The surface this binder covers is largely helical, a stretch of leucines, valines and a phenylalanine interspersed with polar and charged side chains. It belongs to a DUF1507 domain-containing protein from Lactobacillales, and the binder, a 94-residue minibinder, lays two helices across it. The structures here are computed, and every effect on binding comes from calculation, not experiment.

Target sequence: MNDSKTVGVLKKNADNIYQLILRQKEHLCLAQCPAFEEVIDTQLFGLSKQLDFAVQIGKIDEDKSHEILNHLEKALNEVYQESHEIIKKEKLNETTKTTD

Starting binder: SDDDDDDTDDTDDDDDEKEAMLEFADQVLKIALDMFGNMAELLEEVLNDDDDDDDGDSKEKLEEIIEAFLEFMRDMEEWIEQLADILMEIMESI

Co-folded model of the target and the binder:
């Protein structure tokens, strides 16, 4: 019922990364840039190590840790799938955009 | 409040992309700083709990926590190095 303060702090950290991923939906060119992928992977690495530490000191379950990371992985997969669909749509719309 | 980059007046696309990359790098840096600040809060909670613990094994638990913290600090060093390298590459490409 009550999440610990540790879980709340880690969920806030995860939410910050989630908001970063969501902002990249508005800028799909960033989502396709190699720098975006490297930054998000690096941020996920940092969060995973915070979660690992919290699990090792007994402040969070492994199940809660995996749940937090899985939520971010799902969000990232949605961004990749959405950018793939928009790229396909832009290629199909090129015939309407070929005028001056 | 602050989506500053919503000017769609006849600007160079290259400048808009550079501004978006700068906002991205700035947000990444702010998230990293927040993650460090939140770690300090987690450590305070651990230290406060151990002060009240009276089960006779508190020294052994504290040693395990210190070892986990040292390993975590080495992981954070690696994280910061990777992040700094990526941010420098982004700033140089701008």
């Amino acid at each position: 019922m009550n999440d610990s303060k540790t879980v709340g702090v880690l969920k806030k950290n995860a939410d910050n990364i989630y908001q970063l991923i969501l902002r990249q939906k508005e800028h799909l060119c960033l989502a396709q840039c190699p720098a975006f992928e490297e930054v998000i992977d690096t941020q996920l690495f940092g969060l995973s190590k915070q979660l690992d530490f919290a699990v090792q000191i007994g402040k969070i379950d492994e199940d809660k840790s995996h749940e937090i990371l899985n939520h971010l992985e799902k969000a990232l997969n949605e961004v990749y799938q959405e950018s793939h669909e928009i790229i396909k749509k832009e290629k199909l719309n090129e015939t309407t955009k070929t005028t001056d | 409040s602050d989506d500053d980059d919503d000017d769609t007046d006849d600007t160079d696309d290259d400048d808009d992309e550079k501004e978006a990359m700068l906002e991205f790098a700035d947000q990444v840096l702010k998230i990293a700083l927040d993650m460090f600040g939140n770690m300090a809060e987690l450590l305070e909670e651990v230290l406060n709990d151990d002060d009240d613990d009276d089960d006779g094994d508190s020294k052994e638990k504290l040693e395990e926590i210190i070892e986990a913290f040292l390993e975590f600090m080495r992981d954070m060093e690696e994280w910061i190095e990777q992040l700094a390298d990526i941010l420098m590459e982004i700033m140089e490409s701008i």

## Round 1: L43D

The binder's Leu43, in helix 1, rests on target Phe53. Following L43D, predicted binding is essentially unchanged. Aspartate makes no steady contact, so the leucine seems dispensable, perhaps because other binder residues also cover Phe53. The starting design stays.

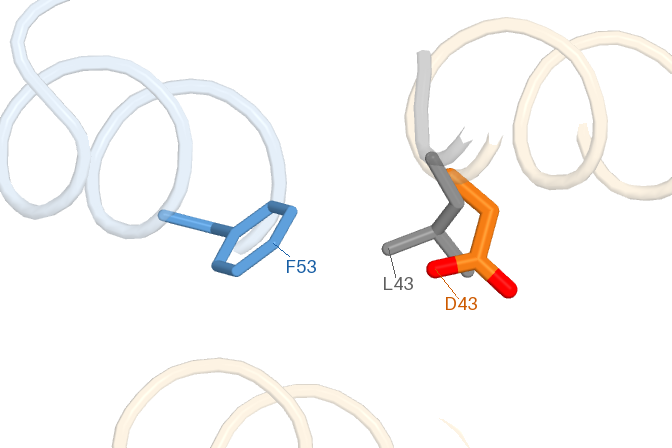
L43D beside target Phe53, with the old side chain gray, the new one orange and target residues blue. Here and below, any dashes link polar atoms that lie close in one sampled model; a bond that most other predictions lack is treated as absent in the text.

## Round 2: Q27I

Gln27, in helix 1, lies against target Leu20 and Arg23 and hydrogen-bonds to the arginine. With Q27I, the complex is expected to form less readily. Isoleucine touches both residues but cannot make the hydrogen bond, and its branched shape may fit poorly here. Glutamine is retained.

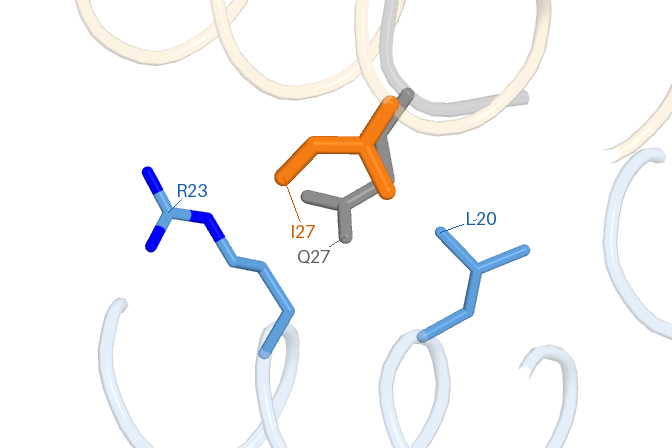
Q27I with target Leu20 and Arg23.

## Round 3: I65V

Ile65, in helix 2, has no lasting contact with the target. Next to the best design so far, the I65V variant is predicted to bind about equally well. Valine also stays clear, so the missing methyl group probably costs the interface nothing. The substitution is set aside.

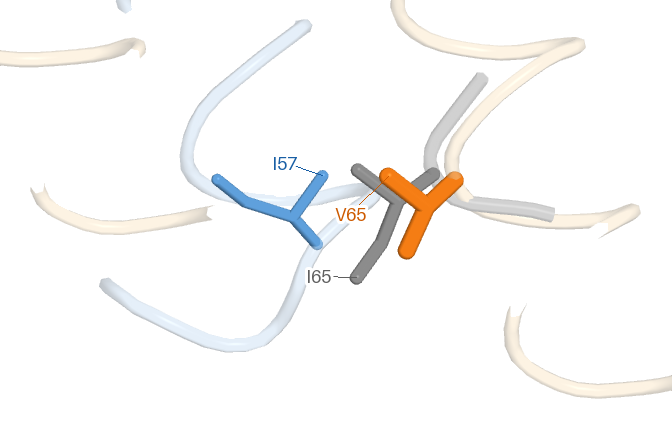
I65V near target Ile57.

## Round 4: Q27F

Q27F places an aromatic ring where the binder's glutamine meets target Leu20 and Arg23. The computed outcome is a wash, and glutamine stays. Phenylalanine touches both residues without the hydrogen bond, so losing that bond cannot alone explain the isoleucine result. A flat ring may compensate through better packing.

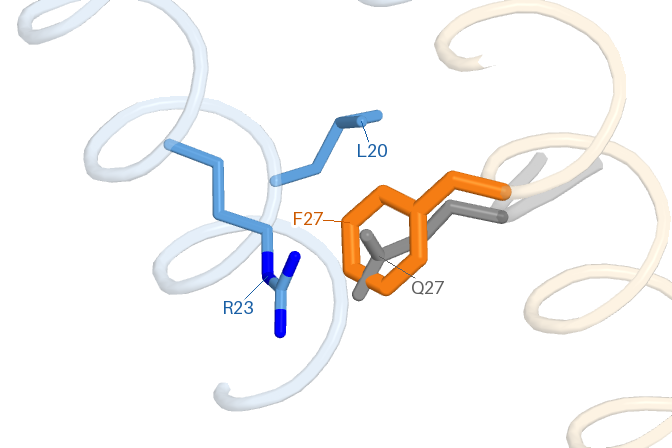
Q27F with target Leu20 and Arg23.

## Round 5: I86V

Ile86, in helix 2, leans on target Glu38 and Val39. The prediction for I86V is no real change in binding. Valine reaches the same partners, suggesting that the smaller side chain suffices. Isoleucine remains.

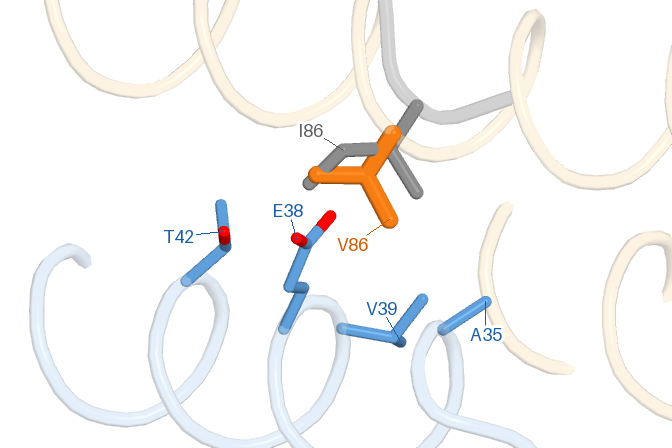
I86V with target Ala35, Glu38, Val39 and Thr42.

## Round 6: V28L

Val28, in helix 1, sits against target Leu20 and Val39. Following V28L, the complex shows improved binding in the model. Leucine keeps both partners, while contacts shift elsewhere, including a new hydrogen bond from binder Gln82 to target Thr42. Longer and more favorable in a helix than valine, it probably fills this nonpolar patch better. V28L is carried forward.

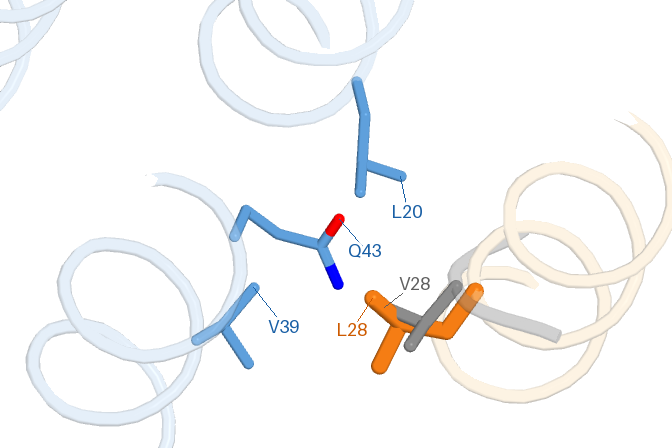
V28L with target Leu20, Val39 and Gln43.

## Round 7: F72M

Phe72, in helix 2, lies across target Lys49, Gln50 and Phe53. If the binder undergoes F72M, the complex is expected to form far less readily. Methionine touches the same residues, but a flexible chain probably cannot replace a broad, rigid ring beside Phe53. Phenylalanine stays.

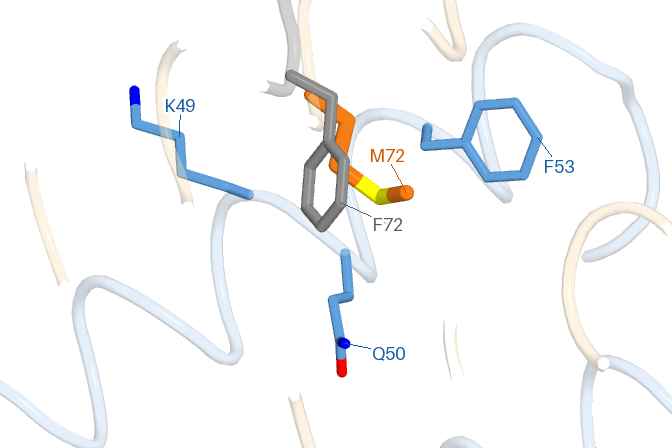
F72M with target Lys49, Gln50 and Phe53.

## Round 8: A20D

Ala20, early in helix 1, touches target His27. Against the best design so far, A20D is predicted to bind about as well. Aspartate adds a hydrogen bond to the histidine, but at this edge the bond may merely replace one to water. Alanine is kept.

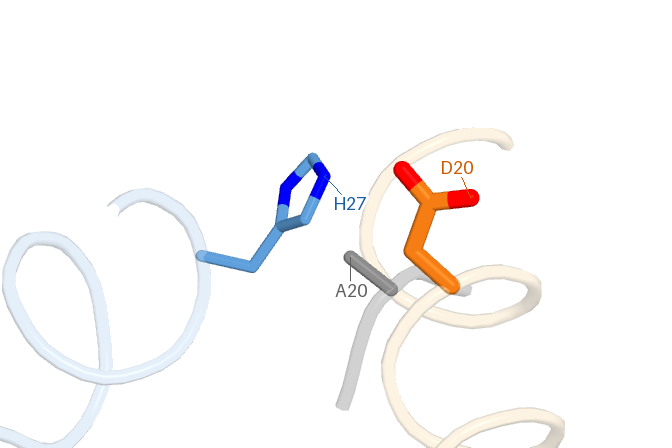
A20D with target His27.

## Round 9: L28R

L28R puts a positive charge where the binder's leucine meets target Leu20 and Val39. The computed outcome is a large loss. No reliable bound arrangement emerges, so there are no new contacts to read. Burying a long, charged side chain in a nonpolar patch is the likely difficulty, and leucine remains.

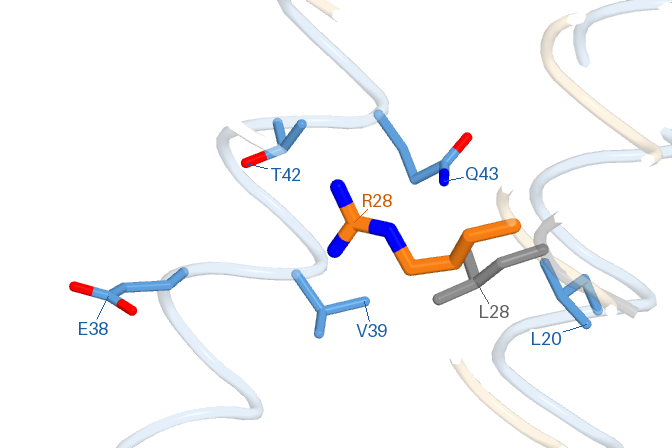
L28R with target Leu20, Glu38, Val39, Thr42 and Gln43.

## Round 10: M39L

Met39, in helix 1, reaches target Gln50 and Phe53. The predicted effect of M39L on binding is a loss. Leucine holds Phe53 but gives up Gln50, suggesting that methionine's unbranched length is needed to span them. Methionine is retained.

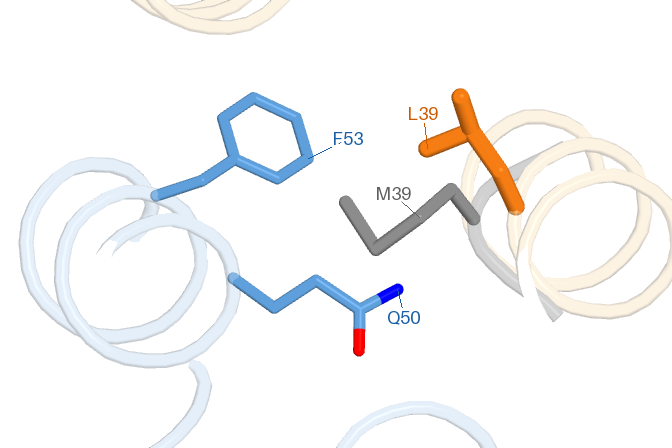
M39L with target Gln50 and Phe53.

## Round 11: L42F

Leu42, in helix 1, contacts target Thr6 and Phe53. Following L42F, modelled binding improves. The ring leaves Phe53 and spreads over Thr6, Val9, Leu10 and Lys59, probably burying more nonpolar surface. L42F joins V28L in the best design so far.

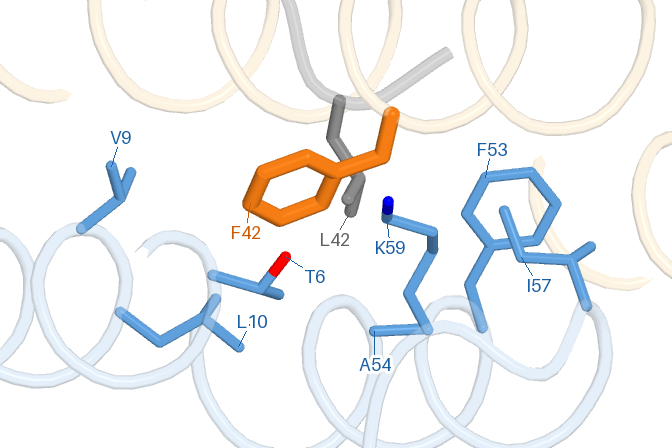
L42F with target Thr6, Val9, Leu10, Phe53, Ala54, Ile57 and Lys59.

## Round 12: A32Q

Ala32, in helix 1, makes no steady contact with the target. With A32Q, the complex is expected to form much less readily. Glutamine gains a hydrogen bond to target Gln43, which does not explain the result. Crowding between the helices, or the cost of burying an amide, might. Alanine stays.

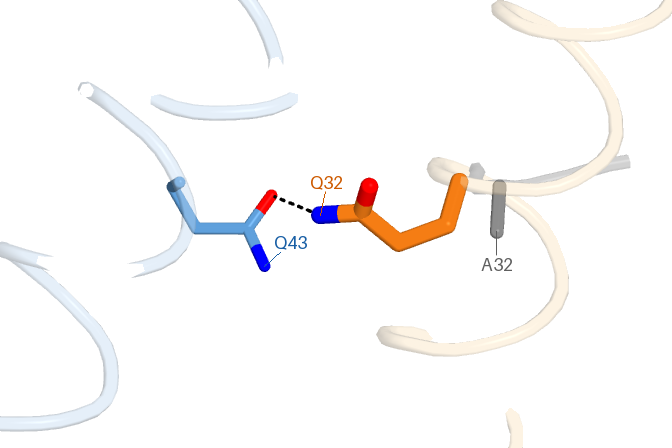
A32Q with target Gln43.

## Round 13: E45D

Glu45, in helix 1, forms a salt bridge with target Lys59. Beside the best design so far, the E45D variant is predicted to bind comparably. Aspartate preserves the bridge, presumably because the flexible lysine accommodates a shorter partner. Glutamate remains.

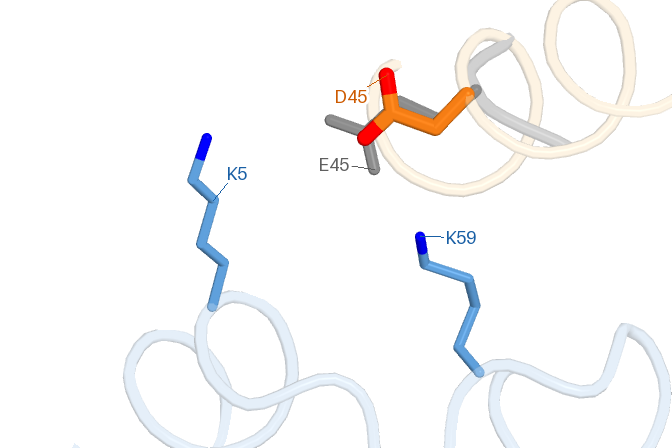
E45D with target Lys5 and Lys59.

## Round 14: F24W

Phe24, in helix 1, nestles among target Leu20, Gln24, Leu28 and Val39. For F24W, the computed outcome is a large loss. Tryptophan no longer touches the target's Leu28, and the double ring may be too bulky to seat properly. Phenylalanine is kept.

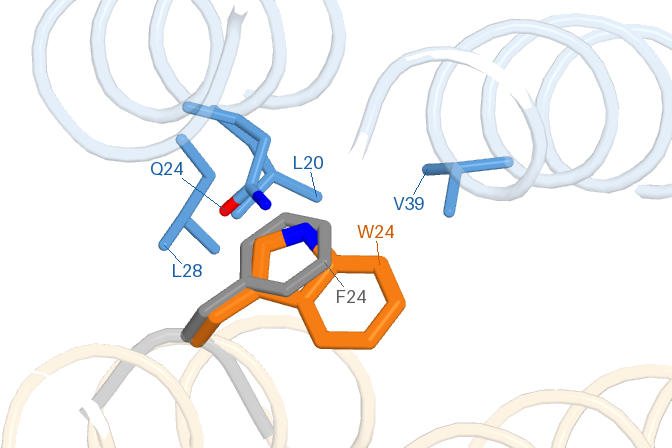
F24W with target Leu20, Gln24, Leu28 and Val39.

## Round 15: N38E

Asn38, in helix 1, touches target Val9 and hydrogen-bonds to Asn13. The prediction for N38E is little change in binding. Glutamate keeps both contacts and adds a hydrogen bond to Gln50, perhaps offset by the cost of stripping water from a charge. Asparagine stays.

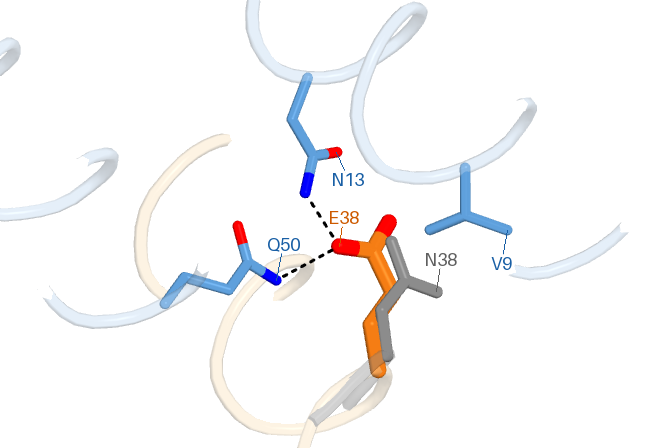
N38E with target Val9, Asn13 and Gln50.

## Round 16: D34V

Asp34, in helix 1, only grazes target Asn16. Following D34V, modelled binding is about the same. Valine just brushes Asn13 instead, so neither side chain appears close enough to matter. The substitution is not adopted.

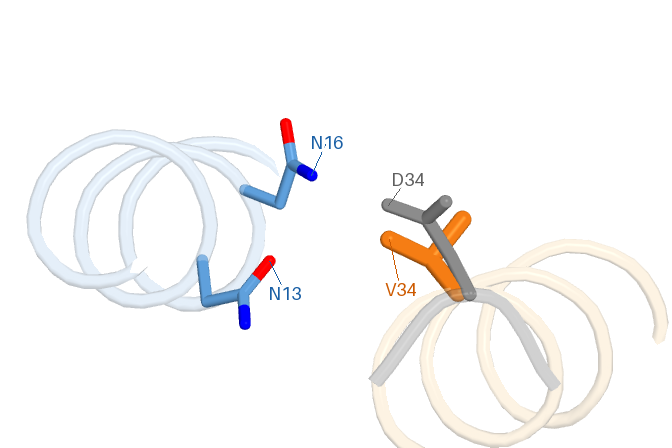
D34V with target Asn13 and Asn16.

## Round 17: V46A

Val46, in helix 1, rests on target Ile57 and Lys59. If the binder undergoes V46A, the complex is expected to form about as readily. Alanine keeps Ile57 and lets go of Lys59, a peripheral contact that seems to add little. Valine remains.

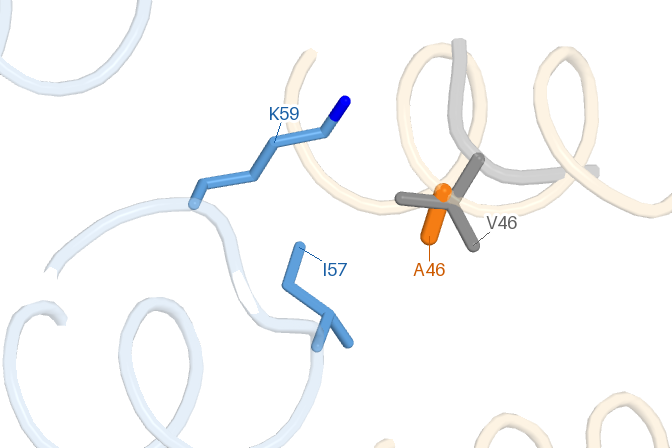
V46A with target Ile57 and Lys59.

## Round 18: M35H

Met35, in helix 1, fits among target Asn13, Ile17, Leu47 and Gln50. Next to the best design so far, the M35H variant is predicted to bind far worse. Histidine touches only Gln50, and its hydrogen bond there apparently cannot repay the lost packing against Ile17 and Leu47. Methionine is retained.

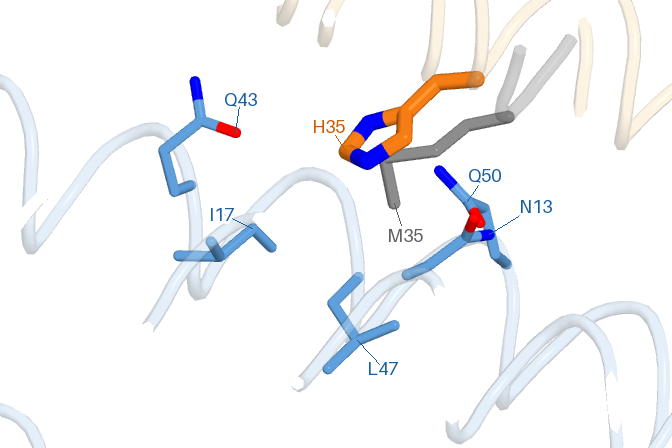
M35H with target Asn13, Ile17, Gln43, Leu47 and Gln50.

## Round 19: Q27W

The binder's Gln27 now touches only target Leu20. The computed outcome for Q27W is a large loss. Tryptophan still meets Leu20, but the binder shifts, and its Phe24 loses that same residue. A position that accepted phenylalanine on the starting design seems to lack room for the larger ring. Glutamine stays.

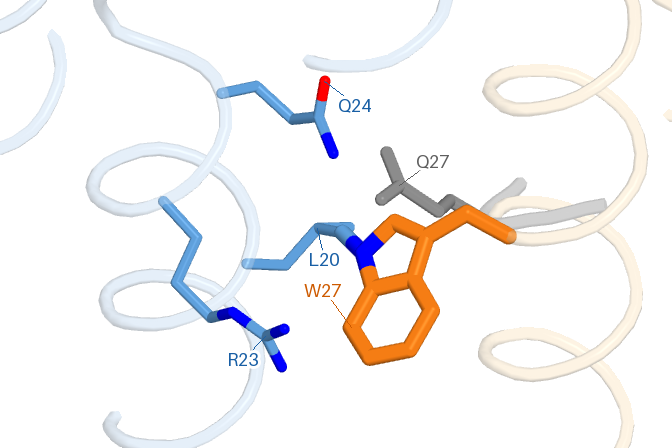
Q27W with target Leu20, Arg23 and Gln24, the old binder laid onto the new pose.

## The resulting design

The best design overall carries V28L + L42F. It is predicted to bind far better than the starting design, with a confidently modelled interface.

Final binder: SDDDDDDTDDTDDDDDEKEAMLEFADQLLKIALDMFGNMAEFLEEVLNDDDDDDDGDSKEKLEEIIEAFLEFMRDMEEWIEQLADILMEIMESI

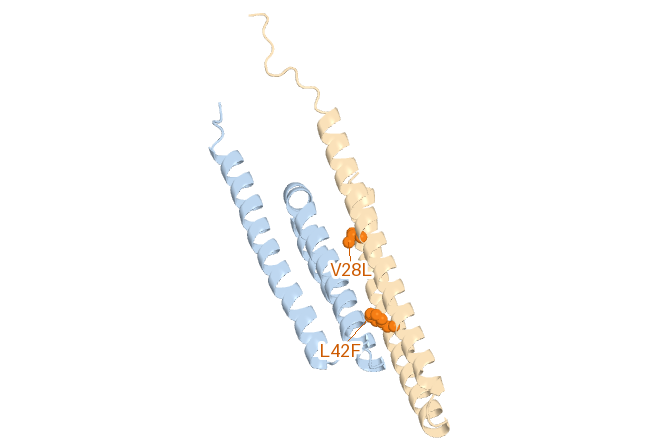
The final complex, with the target pale blue, the binder pale orange and the side chains that differ from the start as orange spheres.

## What the target wants

The predictions favor well-fitted nonpolar side chains along helix 1. Binder Phe24 and Leu28 cover the patch around target Leu20, Met35 reaches Ile17 and Leu47, Met39 spans Gln50 and Phe53, and Phe42 covers Val9 and Leu10. On helix 2, they favor the ring of Phe72 against target Phe53. Binder Ile31 and Trp79 also make broad contact, but their importance is untested.

Binder positions 20, 34, 38, 43, 45, 46, 65 and 86 tolerate the substitutions tried, and added hydrogen bonds bring no predicted gain at 20 or 38. Position 27 accepts glutamine or phenylalanine, and position 32 favors a small alanine over glutamine. The predictions argue against tryptophan at 24 or 27, isoleucine at 27, arginine at 28, histidine at 35, leucine at 39 and methionine at 72.